# Mutating an antibody against bleomycin resistance protein

The target is bleomycin resistance protein from Pseudomonadota.

Target sequence: MPTVPSRSIAQTVAFYRRLGFVGDAHPHDAGYAILQRGDVELHFFAHPNLDPAACYAGCYIRVGDADALHAAMNVATLPALGIPRLDPVGDKPWGMREFAIVDESGNLIRIGQVIASG

Starting antibody Fv, numbered sequentially along each chain (H: heavy, L: light): VH: QVQLVQSGAEVKKPGSSVKVSCKASGGYFELHRFSWVRQAPGQGLEYLGEVSLLLERTNYNKKFKGRVTITADKSTSTAYMELSSLRSEDTAVYYCARKGDYDDYPGDYKEYWGQGTMVTVSS VL: DVVMTQSPLSLPVTLGQPASISCRSSQSFNKYAAYMFLNWFQQRPGQSPRRLIYKLSNLDSGVPDRFSGSGSGTDFTLKISRVEAEDVGVYYCMQHDSSPPTFGQGTKLEIK

The two are predicted to dock like this:
Amino acid sequence: MPTVPSRSIAQTVAFYRRLGFVGDAHPHDAGYAILQRGDVELHFFAHPNLDPAACYAGCYIRVGDADALHAAMNVATLPALGIPRLDPVGDKPWGMREFAIVDESGNLIRIGQVIASG
Amino acid sequence: QVQLVQSGAEVKKPGSSVKVSCKASGGYFELHRFSWVRQAPGQGLEYLGEVSLLLERTNYNKKFKGRVTITADKSTSTAYMELSSLRSEDTAVYYCARKGDYDDYPGDYKEYWGQGTMVTVSS
Amino acid sequence: DVVMTQSPLSLPVTLGQPASISCRSSQSFNKYAAYMFLNWFQQRPGQSPRRLIYKLSNLDSGVPDRFSGSGSGTDFTLKISRVEAEDVGVYYCMQHDSSPPTFGQGTKLEIK
């Protein structure tokens, strides 16, 4: 269960909804949110004093088709640099075809699919 | 098997600078954060800063206010820490560490530490 | 900066007996932050530090299961269920919730 900090639950919900996630703050804990997009599920907890530049929280999510998901998220036209951003999809030397989201809280959400080695 | 091998011990005069290297072998250099921590003789551990090539970030402990510069060179798989305007209280062992922050990352997520580099500032 | 205060600073233990090391933070972590940002380290005599526990309670790879971590709020604990000779060294808690990351002052574990 990937759980990462959020400087603002409301802002985080809005950010991920731009990327096609659905969900909201937990009905019984406004400091917690659950967001889902297909098989990708992310949980967030409130951390209002978080400095996005110093945040090294994140997770890795395996998907069946990293290119299709990246293309769908890319319609939000996030920046390619800074915080927040959407990184390009590509083959990595560690055997994954992956891209990353850096969200407004500074979390690194890596999304990838296994590259067949041979 | 990941290894971090640091440059050798240094003796420096006050006011000069030192640059310590940390060469990583094994693993995927650009995947990880590299942190620098020091330990004065008989004392505890103190964070200096870190670099992440993947996140394209550097962070510094403000206590050192511009005296510390941390860089990395992926072509040589080497991280560097430079401390300028040295003082006698900077005498310490300086460690690099490759951070392992994620449970589900591809490959080895273990945290590794270099052997340490003694920097002596004689006053 | 967040101050991490360890007790005891010196911990003599008989082989095979349990050991417990406390770490208290100067700021309260919310119920989720400690499980993301609190680590424990071991430094054996003459060696570099080694991470034992990350995210409050997760054992690092290769760390024996006689080690465990717990806590909430301001109070955190490292436990060793049965101390072995190889456990001699200095133990540090560390927070990286607030910048800069800060370590406790260390607890020296010795076999008596």
């Amino acid at each position: 269960m990937p759980t990462v900090p959020s400087r603002s639950i409301a802002q985080t919900v809005a950010f991920y909804r731009r990327l096609g996630f659905v969900g909201d703050a937990h009905p019984h804990d406004a400091g917690y949110a659950i967001l889902q997009r297909g098989d990708v599920e992310l949980h967030f907890f409130a951390h209002p004093n978080l400095d996005p530049a110093a945040c090294y929280a994140g997770c890795y999510i395996r998907v069946g088709d990293a290119d299709a998901l990246h293309a769908a998220m890319n319609v939000a036209t996030l920046p390619a640099l800074g915080i927040p951003r959407l990184d390009p999809v590509g083959d990595k030397p560690w055997g994954m075809r992956e891209f990353a989201i850096v969200d407004e809280s500074g979390n690194l959400i890596r999304i990838g699919q296994v590259i067949a080695s041979g | 098997q990941v290894q971090l091998v640091q440059s050798g011990a240094e003796v420096k005069k006050p006011g000069s600078s030192v640059k310590v290297s940390c060469k990583a072998s094994g693993g995927y250099f650009e995947l990880h954060r590299f942190s620098w921590v020091r330990q004065a003789p008989g004392q505890g551990l103190e964070y200096l800063g870190e670099v992440s090539l993947l996140l394209e970030r550097t962070n510094y402990n403000k206590k050192f206010k511009g005296r510390v510069t941390i860089t990395a060179d992926k072509s040589t798989s080497t991280a560097y820490m430079e401390l300028s305007s040295l003082r006698s209280e900077d005498t310490a062992v300086y460690y690099c560490a490759r951070k392992g922050d994620y449970d589900d990352y591809p490959g080895d997520y273990k945290e590794y530490w270099g052997q340490g580099t003694m920097v002596t500032v004689s006053s | 900066d967040v101050v991490m205060t360890q007790s005891p600073l010196s911990l003599p233990v008989t082989l095979g007996q349990p050991a417990s090391i406390s770490c208290r933070s100067s700021q309260s972590f919310n119920k989720y932050a400690a499980y993301m940002f609190l680590n424990w380290f071991q430094q054996r005599p003459g060696q570099s530090p080694r991470r034992l526990i990350y995210k409050l309670s997760n054992l690092d790879s290769g760390v024996p299961d006689r080690f465990s971590g717990s806590g909430s709020g301001t109070d955190f604990t490292l436990k060793i269920s049965r101390v072995e000779a190889e456990d001699v060294g200095v133990y540090y808690c560390m927070q990286h919730d607030s910048s800069p990351p800060t370590f406790g002052q260390g607890t020296k574990l010795e076999i008596k």

Nothing here is measured in an experiment: the structures and the effects on binding are all computational predictions.

## Trial 1

What happens on changing Y to F at position H:28?

Prediction: The calculation is indifferent, so the starting design stays. Either ring rests against target P93 and W94. Removing the hydroxyl costs a hydrogen bond to the P93 backbone, which appears to contribute little.

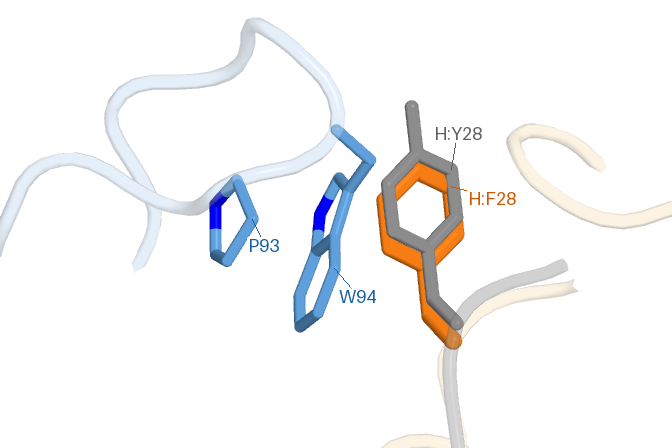
Y to F at position H:28, with the old side chain in gray, the new one in orange and target P93 and W94 in blue. Dashes in these pictures mark polar contacts in a single prediction; the discussion ignores those that don't recur across predictions.

## Trial 2

How does M to W at position L:36 fare?

Prediction: It is neither favored nor disfavored, and methionine stays. Tryptophan keeps the contact with target F45, reaches V4, A57 and G58, and hydrogen-bonds to the T3 backbone. However, L:N30 loses its bond to the target A46 backbone, which may offset those gains.

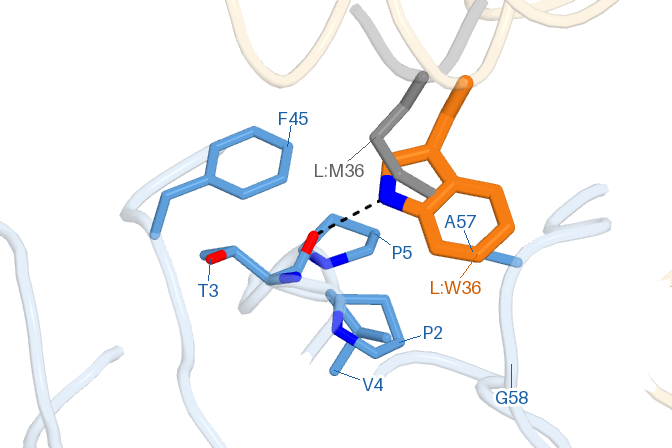
M to W at position L:36, among target residues including T3, V4, F45 and A57.

## Trial 3

Does L to I at position H:54 make a difference?

Prediction: The two come out about level, and leucine is retained. Isoleucine still meets target L108, but trades contact with R110 for a backbone hydrogen bond to R85, apparently an even exchange.

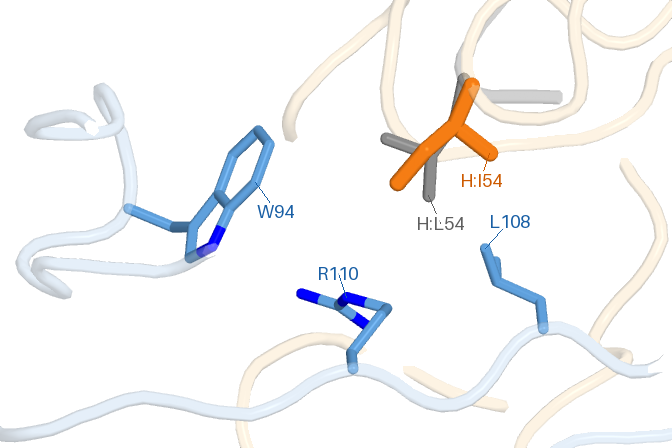
L to I at position H:54, beside target W94, L108 and R110.

## Trial 4

What about L to G at position H:31 together with G to F at position H:107?

Prediction: The pair is favored by the calculation and becomes the best design so far. Leucine lies against target W94, whereas glycine only grazes W94 and R110. The new phenylalanine brushes W94 from a position that had no stable contact. These faint contacts do not explain the gain.

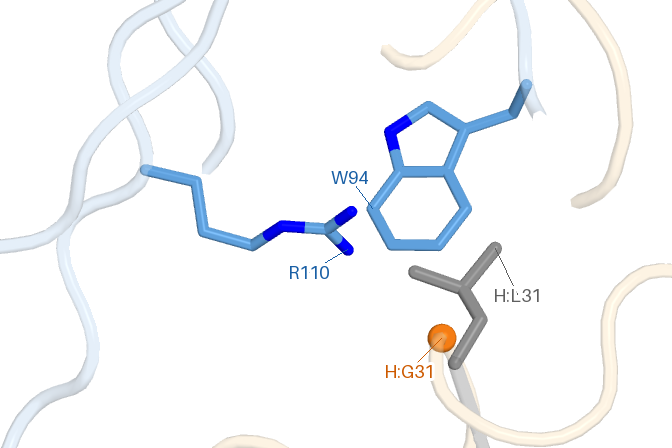
L to G at position H:31, near target W94 and R110.

## Trial 5

What does the reversal G to L at position H:31 do?

Prediction: The calculation disfavors it, so glycine stays. Leucine regains its contact with target W94, yet with H:F107 present, glycine is preferred. The branched side chain may fit the surrounding loops poorly, though the contacts do not show this.

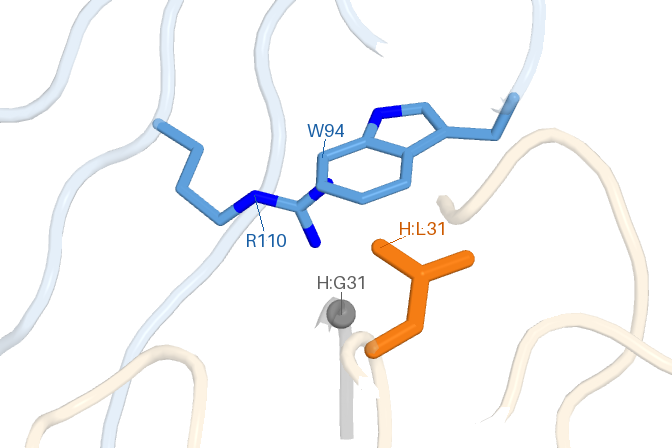
G to L at position H:31, with target W94 and R110.

## Trial 6

What follows from Y to I at position H:28?

Prediction: This mutation is disfavored and dropped. Isoleucine touches target W94 but loses both the packing and the hydrogen bond with P93. Since phenylalanine is tolerated without that bond, the likelier loss is an aromatic ring broad enough to span P93 and W94.

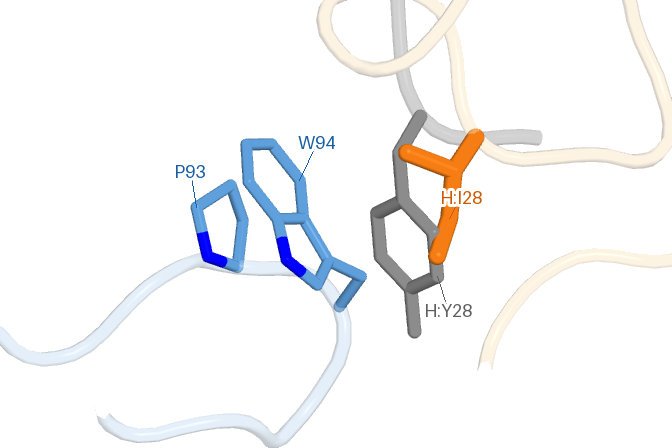
Y to I at position H:28, next to target P93 and W94.

## Trial 7

How do L to I at position H:55, N to D at position H:59 and F to Y at position L:37 fare together?

Prediction: The set is disfavored, and none is kept. H:I55 stays against target L108 but lacks the backbone hydrogen bond to R85. H:D59 bonds to target Y56 instead of the A53 backbone, and H:R57 also loses its hold on A53. The L:37 ring shifts from target A57 to P5 and F45. The lost backbone bonds may matter, but no single mutation can be blamed.

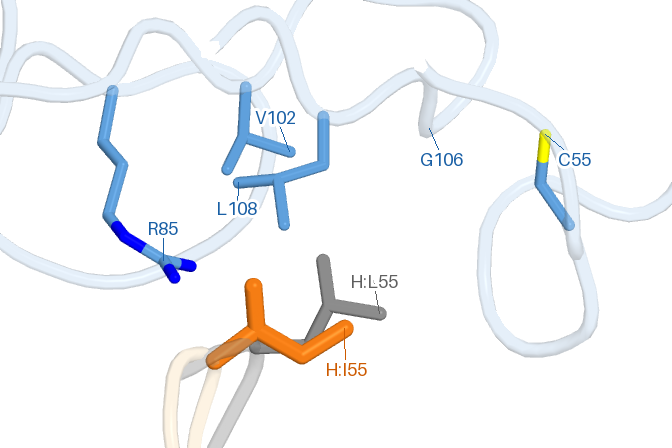
L to I at position H:55, with target residues including R85, V102 and L108.

## Trial 8

What is the effect of Y to E at position L:32?

Prediction: Glutamate is disfavored, so tyrosine remains. The antibody's ring nestles against target Y32 and F45, while glutamate reaches only F45. A charged carboxylate is probably a poor partner for this aromatic patch.

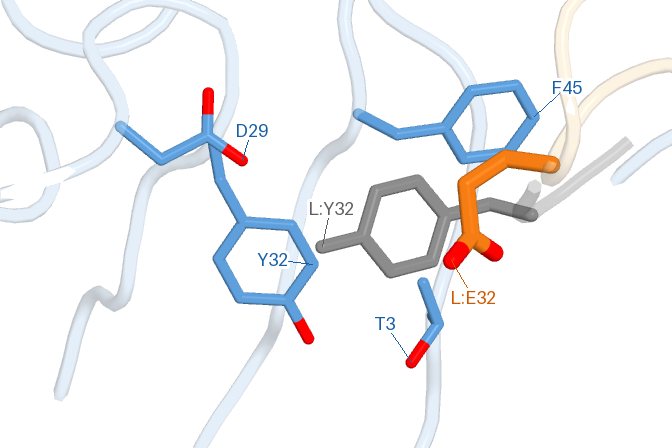
Y to E at position L:32, facing target T3, D29, Y32 and F45.

## Trial 9

How does the design respond to Y to D at position H:109?

Prediction: The calculation favors aspartate, which joins the best design so far. Neither residue has a lasting contact with the target. Elsewhere in the same loop, CDR-H3, H:Y102 now meets target G58, and H:F107 meets target G95 and M96. The benefit may therefore be indirect, arising from how the loop sits.

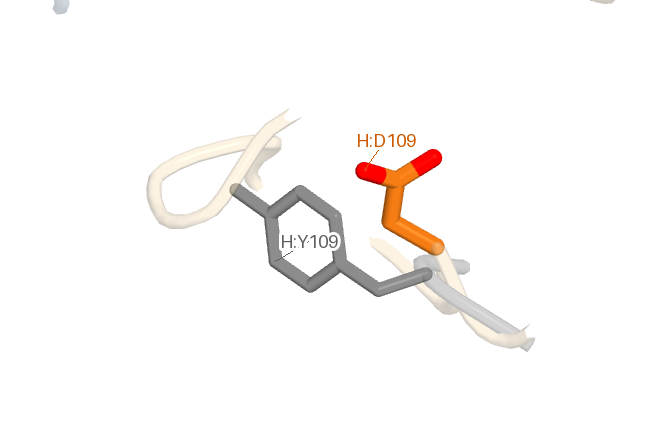
Y to D at position H:109, with no target residue near enough to draw.

## Trial 10

What if G to L at position H:31 accompanies D to Y at position H:101?

Prediction: The combination is disfavored and set aside. Leucine contacts target W94 and tyrosine reaches target L108. However, the backbone hydrogen bond from H:G31 to target R110 disappears, and H:Y102 leaves target G58 and C59. Leucine is already disfavored alone in trial 5, so the tyrosine's own effect is unclear.

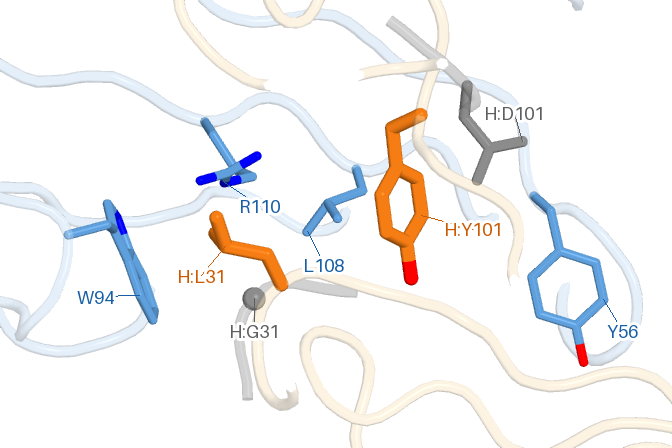
G to L at position H:31 and D to Y at position H:101, with target Y56, W94, L108 and R110.

## Trial 11

What comes of G to L at position H:31 with Y to T at position H:102?

Prediction: This pair is strongly disfavored, and neither is adopted. Leucine again exchanges the bond to target R110 for contact with W94. Threonine gives up the tyrosine's packing against target G58, C59, Y60 and R110. Loosening both positions around R110 may be costly, but their effects are not separated here.

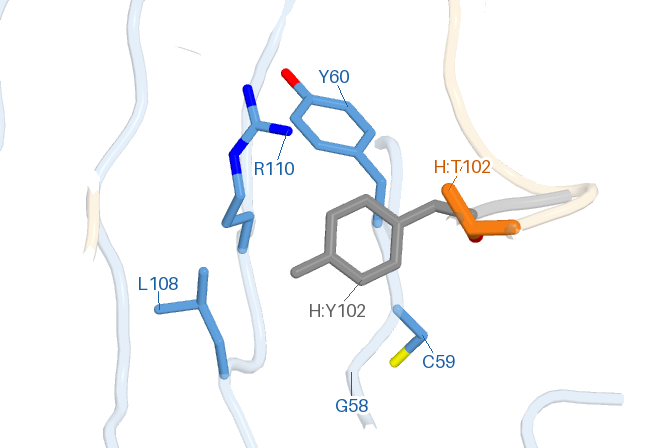
Y to T at position H:102, alongside target G58, C59, Y60, L108 and R110.

## Trial 12

What results from G to M at position H:31, D to V at position H:104 and S to Y at position L:99?

Prediction: Together they are favored by the calculation, and all enter the best design so far. H:M31 lies against target W94 and R110, replacing glycine's backbone bond. H:V104 only skims target Y60 and R110, much as aspartate skims Y60. L:Y99 firms up a marginal contact with target A54, and H:E50 gains a hydrogen bond to target Y56. Added nonpolar contact may help, though the credit belongs to the group.

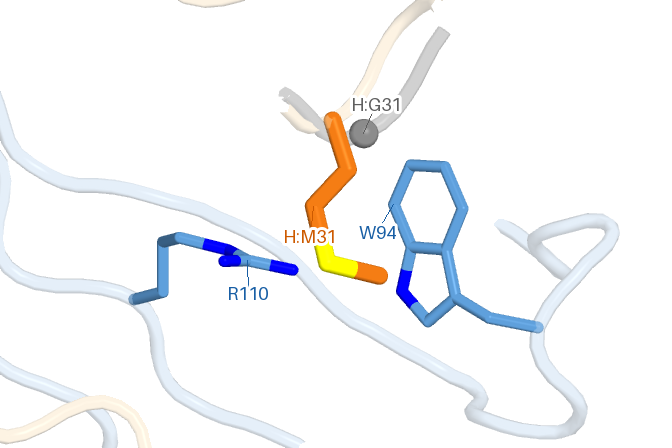
G to M at position H:31, beside target W94 and R110.

## Trial 13

How does Y to T at position H:102 fare alone in this design?

Prediction: It is favored and carried forward. By now the tyrosine has only a glancing contact with target G58 and C59, and threonine makes no stable contact. With the ring gone, H:V104 settles against target G58 and bonds through its backbone to R110, while H:P106 meets target Y60. The smaller residue plausibly lets its neighbors approach. In trial 11, by contrast, the ring has more contact to lose and its removal comes with H:L31.

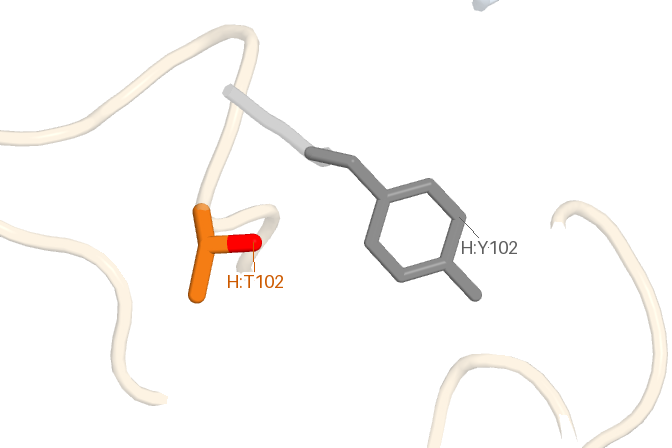
Y to T at position H:102, with no target residue within drawing distance.

## Trial 14

What does N to F at position H:59 bring?

Prediction: The calculation disfavors it heavily, so asparagine stays. Its amide hydrogen-bonds to target Y56 and the A53 backbone, whereas phenylalanine simply leans on A54. H:E50 and H:R57 also lose bonds to target Y56 and C55, respectively, suggesting that the ring disrupts a connected polar network.

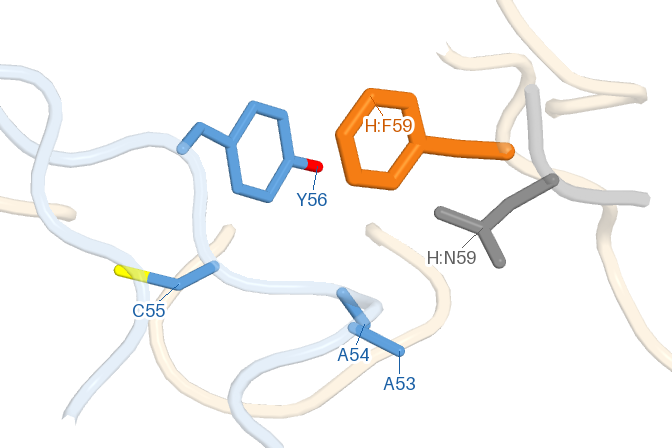
N to F at position H:59, by target A53, A54, C55 and Y56.

## Trial 15

What happens with L to Y at position H:54 plus Y to W at position L:32?

Prediction: The pair is disfavored by a wide margin and discarded. H:Y54 keeps target L108 and R110 but loses W94, and neighboring H:L55 loses its backbone bond to target R85. L:W32 retains target Y32 and F45 and adds T3. The visible losses lie around H:54, but either larger ring could contribute.

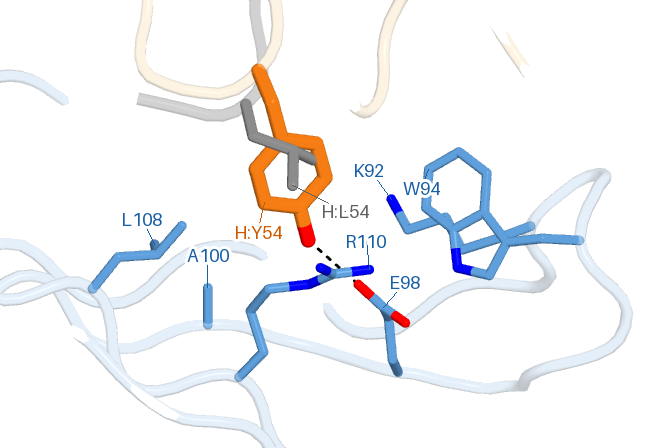
L to Y at position H:54, among target residues including W94, L108 and R110.

## Trial 16

How does R to L at position H:57 compare?

Prediction: Leucine is disfavored, and arginine is retained. Arginine hydrogen-bonds to the target backbone at P52, C55 and G106 while resting against A53 and Y56. Leucine keeps only the A53 contact. Its side chain cannot donate hydrogen bonds, which probably accounts for the result.

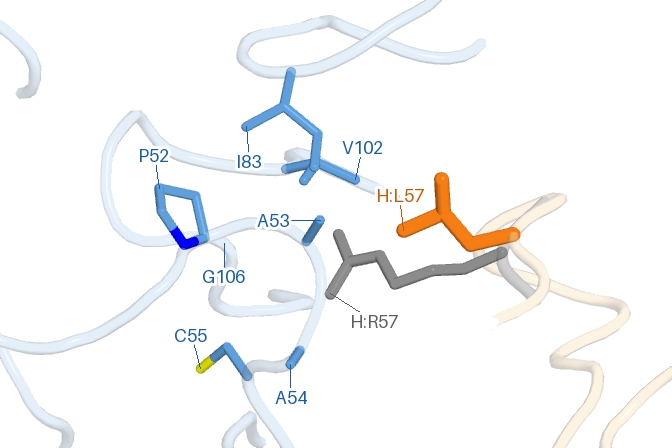
R to L at position H:57, with target residues including P52, A53, C55 and G106.

## Trial 17

What about E to R at position H:56, V to D at position H:104 and Y to S at position L:99?

Prediction: The calculation disfavors the set, leaving the best design so far unchanged. Where glutamate hardly engages the target, H:R56 forms a salt bridge with target D87 but sits near the like-charged R85. H:D104 loses valine's contacts with target G58 and R110, and H:D103 loses its backbone pairing with target Y60. L:S99 merely brushes target A54. These costs together seem to outweigh the salt bridge.

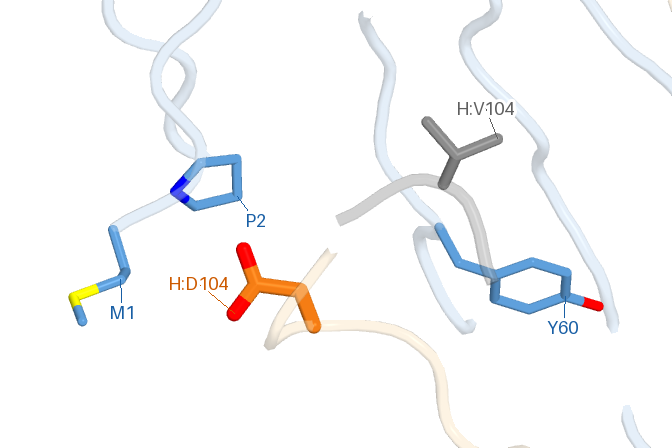
V to D at position H:104, with the old binder overlaid on the new pose near target M1, P2 and Y60.

## Which design comes out of the trials?

The overall best is the design from trial 13, which is strongly favored over the start and has a confidently predicted interface. It carries the new residues H:M31, H:T102, H:V104, H:F107, H:D109 and L:Y99.

Final sequences: VH: QVQLVQSGAEVKKPGSSVKVSCKASGGYFEMHRFSWVRQAPGQGLEYLGEVSLLLERTNYNKKFKGRVTITADKSTSTAYMELSSLRSEDTAVYYCARKGDTDVYPFDDKEYWGQGTMVTVSS VL: DVVMTQSPLSLPVTLGQPASISCRSSQSFNKYAAYMFLNWFQQRPGQSPRRLIYKLSNLDSGVPDRFSGSGSGTDFTLKISRVEAEDVGVYYCMQHDSYPPTFGQGTKLEIK

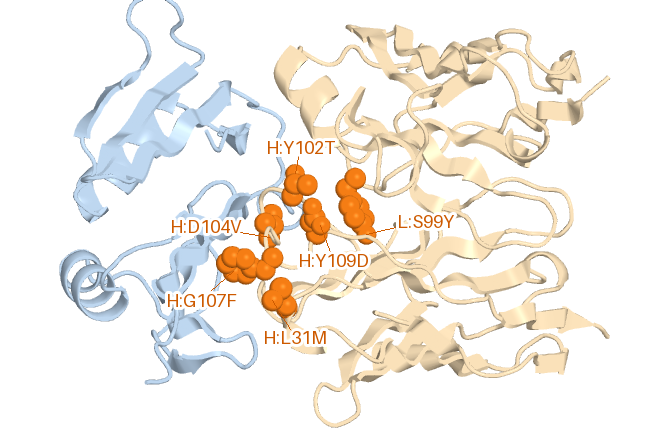
The whole final complex, with the target in pale blue, the binder in pale orange and side chains that differ from the start as orange spheres.

## What does this target want from a binder?

The predictions favor hydrogen-bonding side chains facing the target loop from P52 to Y56: arginine at H:57 and asparagine at H:59, accompanied by H:E50. They favor an aromatic ring at H:28 against target P93 and W94, and tyrosine at L:32 against target Y32 and F45. Aliphatic residues at H:54 and H:55 cover target L108, with leucine or isoleucine acceptable at H:54.

In CDR-H3, the predictions appear to reward the fit of the whole loop. In the final setting, the smaller H:T102 and H:D109 make no stable target contact, while H:D103, H:V104, H:P106 and H:F107 engage the target surface formed by G58, Y60, M96 and R110.

The calculations argue against hydrophobic replacements at H:57 or H:59, isoleucine at H:28, glutamate at L:32 and leucine at H:31, where glycine and methionine both appear in favored designs. Any new contact needs weighing against what neighboring residues lose.